# An antibody Fv against a bacterial carrier domain

The target is a bacterial carrier domain-containing protein, possibly represented here by just one domain. The site spans helices and adjoining loops, where hydrophobic residues such as Phe33, Val36 and Val55 lie among acidic ones such as Asp31, Glu41 and Asp44.

Target sequence: MKEKILNILKDIRPEFDFTASLNFIEDGMLDSFDIVTLVSELEDNFDVLIDGEDVIPENFDSIESIMNIIQKSKK

Starting Fv: VH: QVQLVESGPALVKPTQTLTLTCSFSGFSFSSKRLAISWIRQPPGKALEWLALIGSSSLEIYSSSLKTRLTISKDTSKSQVVLTMTNMDPVDTATYYCARYGRPKETKRPGLTLWGRGTLVTVSS VL: QPVLTQPPSASGTPGQRVTISCSGSSSVIGQLRVSWYQQVPGTAPKLLIYGNDYRPSGVPDRFSGSKSATSASLAISGLQSEDEADYYCAAYGNDIDQLLVFGGGTKLTVL

Backbone model:
Amino acid sequence: MKEKILNILKDIRPEFDFTASLNFIEDGMLDSFDIVTLVSELEDNFDVLIDGEDVIPENFDSIESIMNIIQKSKK
Amino acid sequence: QVQLVESGPALVKPTQTLTLTCSFSGFSFSSKRLAISWIRQPPGKALEWLALIGSSSLEIYSSSLKTRLTISKDTSKSQVVLTMTNMDPVDTATYYCARYGRPKETKRPGLTLWGRGTLVTVSS
Amino acid sequence: QPVLTQPPSASGTPGQRVTISCSGSSSVIGQLRVSWYQQVPGTAPKLLIYGNDYRPSGVPDRFSGSKSATSASLAISGLQSEDEADYYCAAYGNDIDQLLVFGGGTKLTVL
């Protein structure tokens, strides 16, 4: 799971090392369009439907947060 | 040929609900990192982003207009629909649909394709 | 809501280089990607520059973009009469419900 997420993030923003950040949003590594793209990629790659109410910055600010939102969306 | 075409009423009365349709051709909405956005422009004024719908379940609305907007899609008809409730003369504008694209070679997002726009006048 | 500020007008003569600025707080400009749109009166906007400095296919190389910590710039070299248009900068916000913010626009007149 973690490697898949890292590959998606590298594809979205290849200029950043997402393994070196504690908070992607505070560090300016993802903007709002990146989050839109990321949600679409996560739904496609993990076969989940992420609730629109869960599309908030704090759910996408780290690998752990992203893993948690994927697990929540599996049902 | 890839294109977007807006359609809807040219005249709407105050308090009525506006329904606009964005019909697209030459691309599929079902499987790409694509999104359709609505943007408006009052006469002689700046562009204002309204809403976005992605290829998945994602629907995003401008915070200032969130309570008045609904965006939906019908991928079988190649259409995206915007509704805006409680129209007011200040909502008079040209309404555009535009495609967010991310070219594979650069991976940089932008509004890469715009419709021609449709003027909606809100008047009694 | 983040604000992007552009001068309301700019002008130049054919052959000149003109620069249009787009300024905002460092949290909007410095960390975010800026795009530029050209709108000829009576037509839809057209993407000129995205990702701060990239030109899409079909945009002449006399258009260029740049960005600093607090501002972005569109430069037009070798100014031509068909460049007379309105120019808008835009940035993607940090807040999902402020996805895209446009500047107020700059009317470029070619004298």

All structures and binding effects described here are computed, not measured. The prefixes H: and L: mark the antibody's heavy and light chains, each numbered sequentially; unprefixed residues belong to the target. Each candidate is built on and compared with the current lead, initially the starting Fv.

## CDR-H2 and the target surface

H:S57Y/H:I60M ranks level with the start. In CDR-H2, H:Ser57 hydrogen-bonds to the Ile50 backbone, whereas the bulkier tyrosine only grazes that loop. Methionine at H:60 stays as peripheral as isoleucine. H:Leu52 gains packing on Val36, perhaps offsetting the lost bond, and neither mutation is kept.

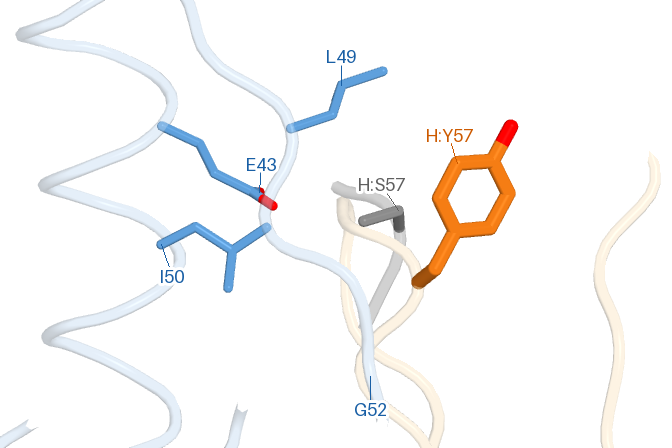
H:S57Y near Glu43, Leu49, Ile50 and Gly52, with the old side chain gray, the new one orange and target residues blue. Only one of the repeated predictions is pictured each time, with dashes for its possible hydrogen bonds; a bond that most other predictions lack is treated as absent in the text.

H:S55T/H:L58I, also in CDR-H2, leaves the ranking essentially unchanged and is set aside. H:55 gives up a faint touch on Ser40. Isoleucine at H:58 keeps leucine's contact with Val36 and trades Val55 for Val39, plausibly an even hydrophobic exchange.

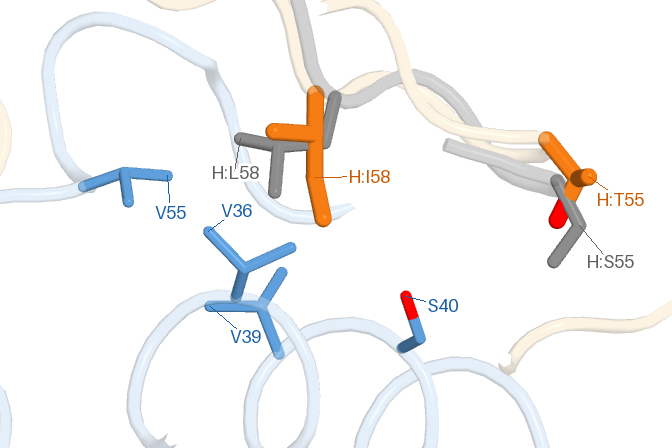
H:L58I and H:S55T with Val36, Val39, Ser40 and Val55.

## Around Asp11 and Phe33

H:K107N/L:G30E makes no appreciable difference in silico, so the start remains the lead. Asparagine in CDR-H3 cannot preserve the lysine's salt bridge to Asp11, suggesting that this bridge contributes little. L:30, in CDR-L1, makes no lasting contact either way.

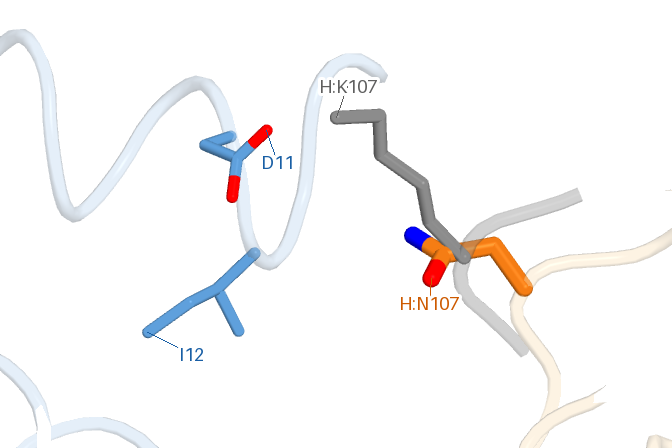
H:K107N beside Asp11 and Ile12.

H:A35V/L:Y92F brings a large predicted gain and becomes the current lead. In CDR-H1, valine reaches Phe33, which the smaller alanine did not. In CDR-L3, phenylalanine keeps tyrosine's packing on Asp31 and Phe33 while shedding the hydroxyl. A snugger, less polar enclosure for Phe33 is a likely explanation, though the credit cannot be divided.

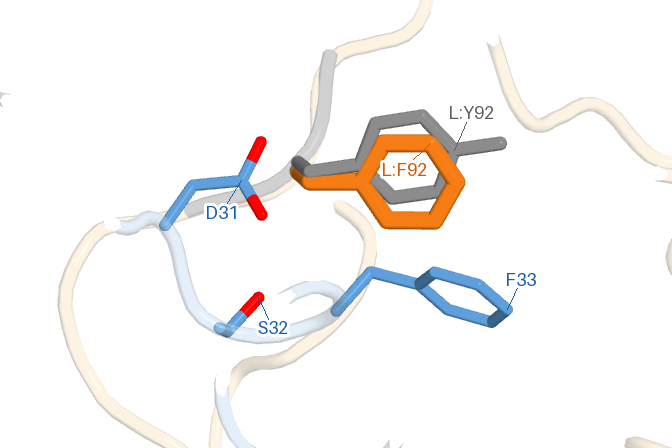
L:Y92F with Asp31, Ser32 and Phe33.

## CDR-L3 and the acidic rim

H:R33N/L:G93L ranks far lower and is dropped. Neutral asparagine in CDR-H1 forfeits the salt bridge from H:Arg33 to Glu41, and H:Arg102 loses its hydrogen bond to the Asp11 backbone. Leucine in CDR-L3 retains glycine's backbone bonds to Ser32. The missing charge is the more visible cause, but replacing a flexible glycine could also strain the loop.

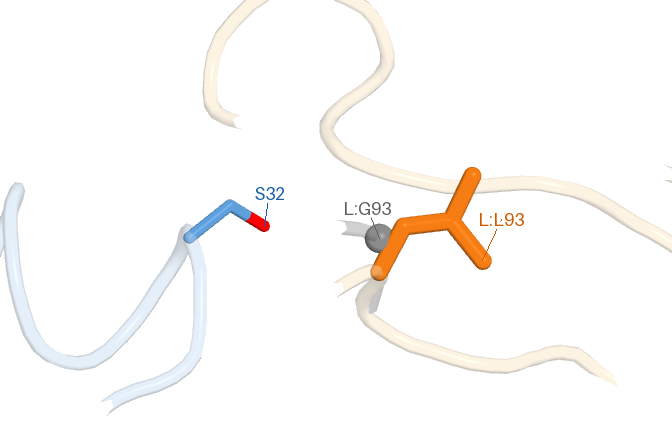
L:G93L next to Ser32.

H:Y100L/L:I96L comes out far behind in the prediction. Leucine in CDR-H3 still packs on Phe33, but without an aromatic ring. In CDR-L3, L:96 keeps Ser32 and Val55 but loses Ile35. The salt bridge from H:Lys32 to Asp44 also goes, and new contacts elsewhere evidently fail to compensate. Side-chain shape may matter here as well as hydrophobicity.

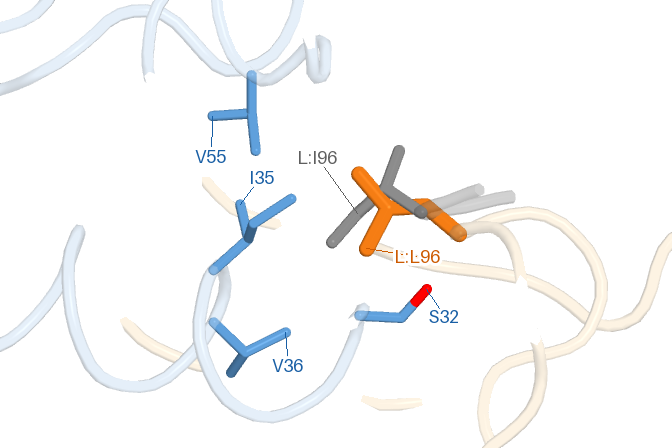
L:I96L among Ser32, Ile35, Val36 and Val55.

H:R33G/L:F92Y underperforms the current lead in silico. Glycine removes the Glu41 bridge, and the restored tyrosine packs on Phe33 but not Asp31. H:Arg102 takes over Glu41, perhaps softening the loss, but gives up its bonds to the Asp11 and Ile12 backbone.

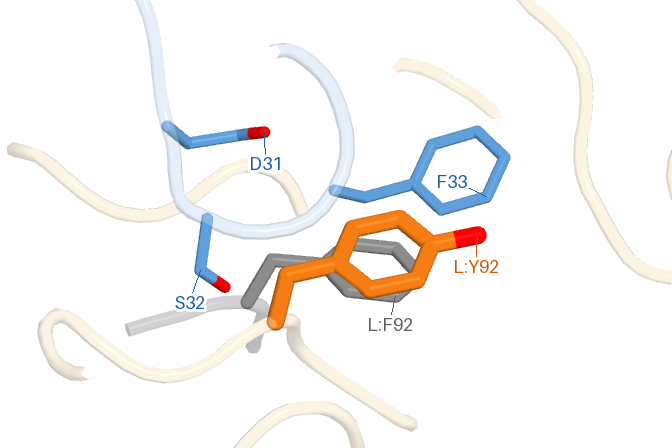
L:F92Y beside Asp31, Ser32 and Phe33.

H:R33Y/L:R33K is predicted to bind much more weakly. Tyrosine at H:33 finds no stable partner. In CDR-L1, L:Arg33 bridges Asp31 and Asp34 despite the nearby positive Arg13; lysine only brushes Asp31 and Arg13, and the binding pose moves. Arginine's broad guanidinium group may span these carboxylates better than lysine's amine.

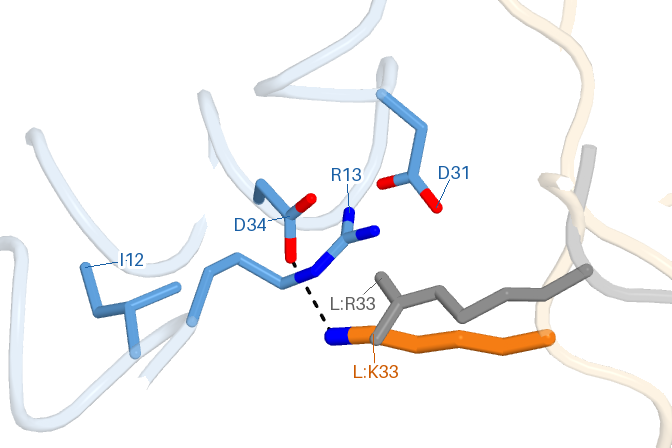
L:R33K with Ile12, Arg13, Asp31 and Asp34.

H:S57D/L:F92Y gives a large predicted loss. In the current lead H:57 has no consistent contact, nor does it gain one, and L:92 keeps its partners. H:Lys32 loses packing on Asp44, and H:Arg102 its bond to Ile12. The contacts explain little, though an added negative charge facing an acidic target, or the returning hydroxyl, could be costly.

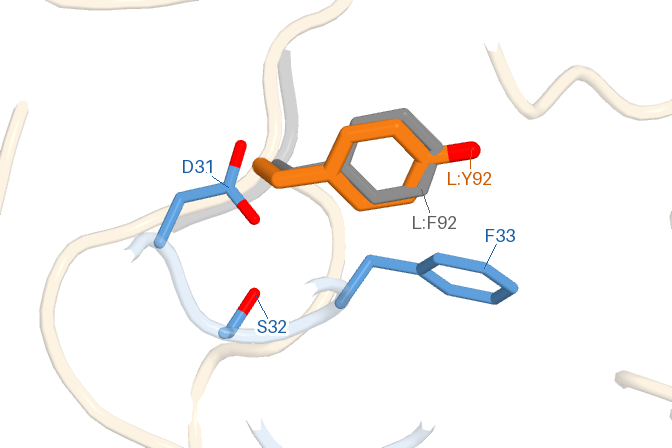
L:F92Y shown against Asp31, Ser32 and Phe33.

## From Ser32 to the Val55 patch

H:L58M/L:F92Y also ranks far lower. The model cannot place this candidate reliably, so its contacts are unknown. Flexible methionine may fit Val36 and Val55 less well than branched leucine, but the tyrosine is again a possible cause.

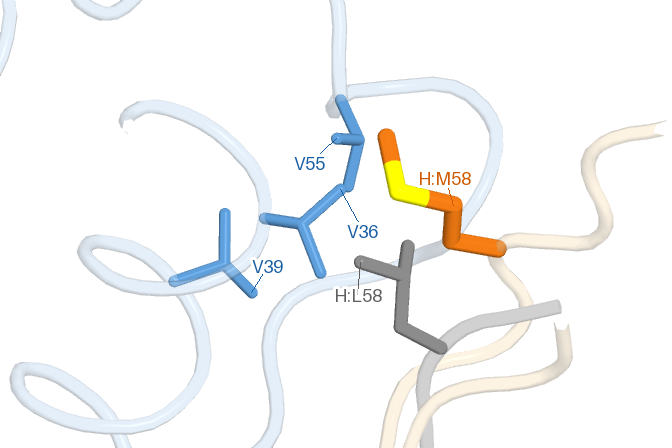
H:L58M with Val36, Val39 and Val55.

L:G93S/L:L99Q, both in CDR-L3, falls well behind in the prediction. Both positions keep their backbone bonds to Ser32, and only the bond from H:Arg102 to Asp11 disappears, which hardly explains so large a drop. Losing glycine's flexibility or putting polar glutamine near Phe33 may be responsible.

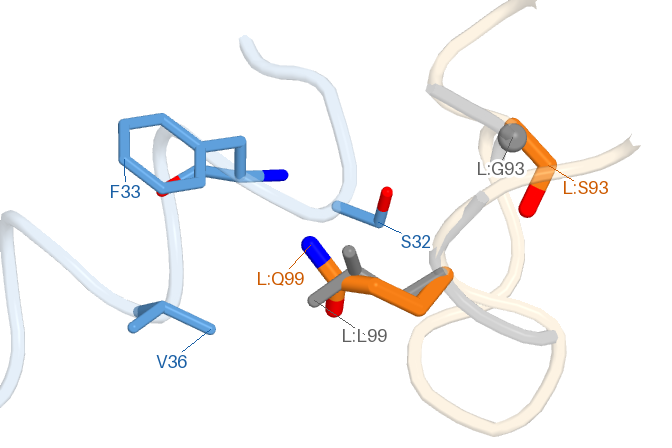
L:L99Q and L:G93S around Ser32, Phe33 and Val36.

H:L58G/L:R33D underperforms by a wide margin in silico. No dependable binding pose emerges. Glycine strips away the side chain that covered Val36 and Val55, while aspartate would be expected to repel Asp31 and Asp34, arginine's former partners. The current lead stands.

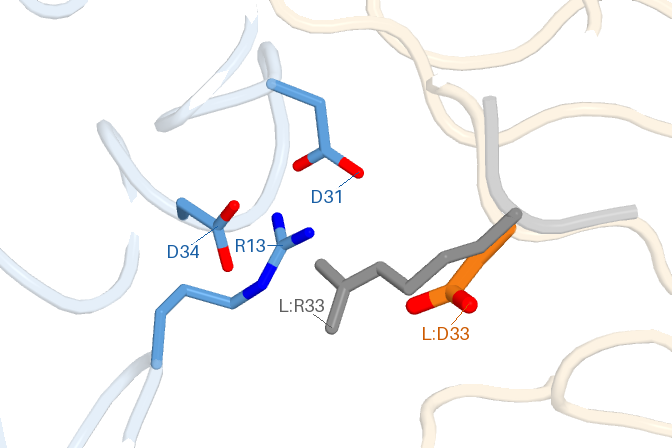
L:R33D overlaid on the earlier design's pose, with Arg13, Asp31 and Asp34.

H:I60L/L:I96P is predicted to bind more tightly and becomes the current lead. H:Ile60 only skimmed Val36, whereas leucine packs on Val55. Proline at L:96 keeps Ile35 and Val55 and exchanges Ser32 for Pro57, which L:Asp95 now also reaches. The gain plausibly reflects fuller coverage of this hydrophobic patch, perhaps with a stiffer CDR-L3, despite H:Lys32 losing its packing on Asp44.

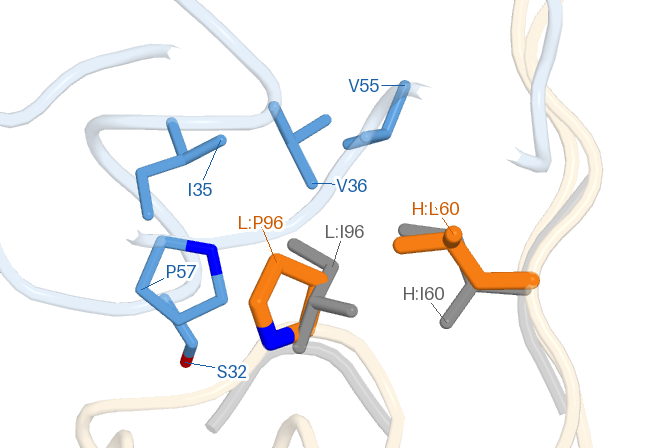
L:I96P and H:I60L with Ser32, Ile35, Val36, Val55 and Pro57.

## CDR-H3 and the charged flanks

H:Y100E/L:R33K ranks far below the current lead. Its placement on the target is too uncertain to read contacts from. Glutamate puts a charge where tyrosine packed on Phe33, and lysine again replaces the arginine serving Asp31 and Asp34; either could be responsible.

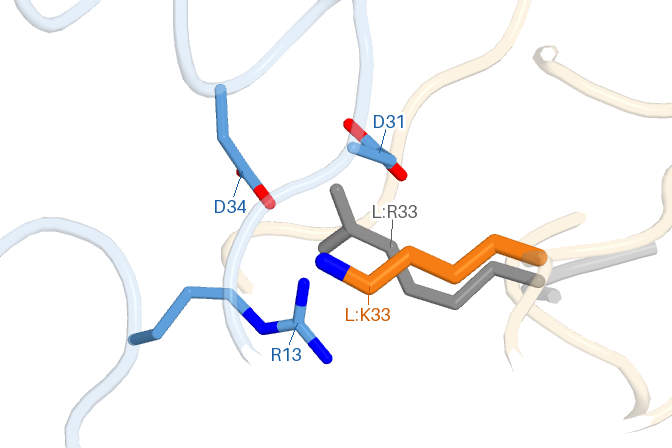
L:R33K superposed on the earlier design's pose, with Arg13, Asp31 and Asp34.

H:S56K/L:Q31K comes out ahead in the prediction and is carried forward. In CDR-H2, serine rested on Ser40; the longer lysine packs along Glu43 and forms a salt bridge with Asp44. In CDR-L1, lysine only skirts Glu26, Asp27 and Gly28, as glutamine did. The new bridge is the clearest explanation, though both positive charges could suit this acidic surface.

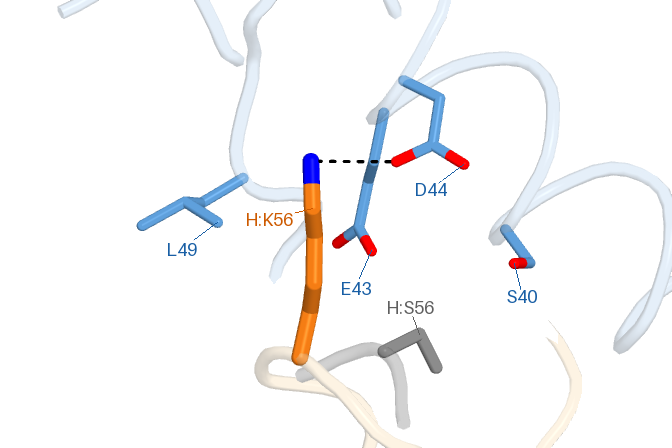
H:S56K with Ser40, Glu43, Asp44 and Leu49.

H:R102F/L:L99I ranks about even with the current lead and is not adopted. Phenylalanine in CDR-H3 loses arginine's bond to the Ile12 backbone and only lightly meets Phe33 and Thr37. Isoleucine at L:99 keeps the Ser32 contacts but not the packing on Phe33. Those lost contacts appear dispensable here.

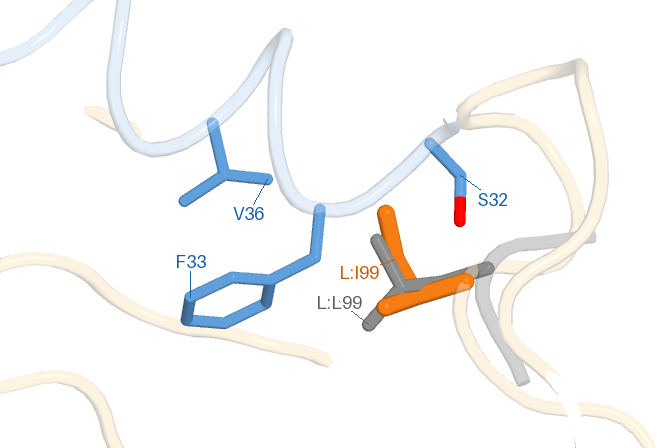
L:L99I near Ser32, Phe33 and Val36.

## The complex as a whole

The best design carries H:A35V/H:S56K/H:I60L/L:Q31K/L:Y92F/L:I96P. It ranks far higher than the start, and its interface is predicted with confidence.

Final Fv: VH: QVQLVESGPALVKPTQTLTLTCSFSGFSFSSKRLVISWIRQPPGKALEWLALIGSKSLELYSSSLKTRLTISKDTSKSQVVLTMTNMDPVDTATYYCARYGRPKETKRPGLTLWGRGTLVTVSS VL: QPVLTQPPSASGTPGQRVTISCSGSSSVIGKLRVSWYQQVPGTAPKLLIYGNDYRPSGVPDRFSGSKSATSASLAISGLQSEDEADYYCAAFGNDPDQLLVFGGGTKLTVL

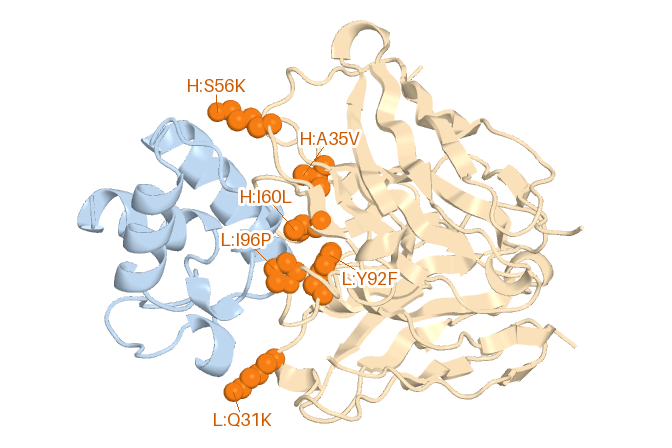
The final complex, with the target pale blue, the binder pale orange and side chains that differ from the start as orange spheres.

## What this target wants from a binder

Since mutations came in pairs, preferences at single positions are inferences. The predictions favor enclosing Phe33 with aliphatic and aromatic side chains: H:Val35, H:Tyr100, H:Pro109 and L:Phe92. They also favor nonpolar cover for Ile35, Val36, Val39, Val55 and Pro57, supplied by H:Leu52, H:Leu58, H:Leu60 and L:Pro96. Ser32 is held by the CDR-L3 backbone, best with glycine at L:93 and an aliphatic residue at L:99.

Around this core, the predictions favor long, positive side chains: L:Arg33 for Asp31 and Asp34, H:Arg33 for Glu41, and H:Lys56 for Asp44. H:Arg102 and H:Lys107 seem more replaceable. The changes to avoid are those seen in lower-ranking candidates: replacing either Arg33, even with lysine at L:33; adding acids at H:57, H:100 or L:33; putting glycine or methionine at H:58; and adding polar groups near Phe33.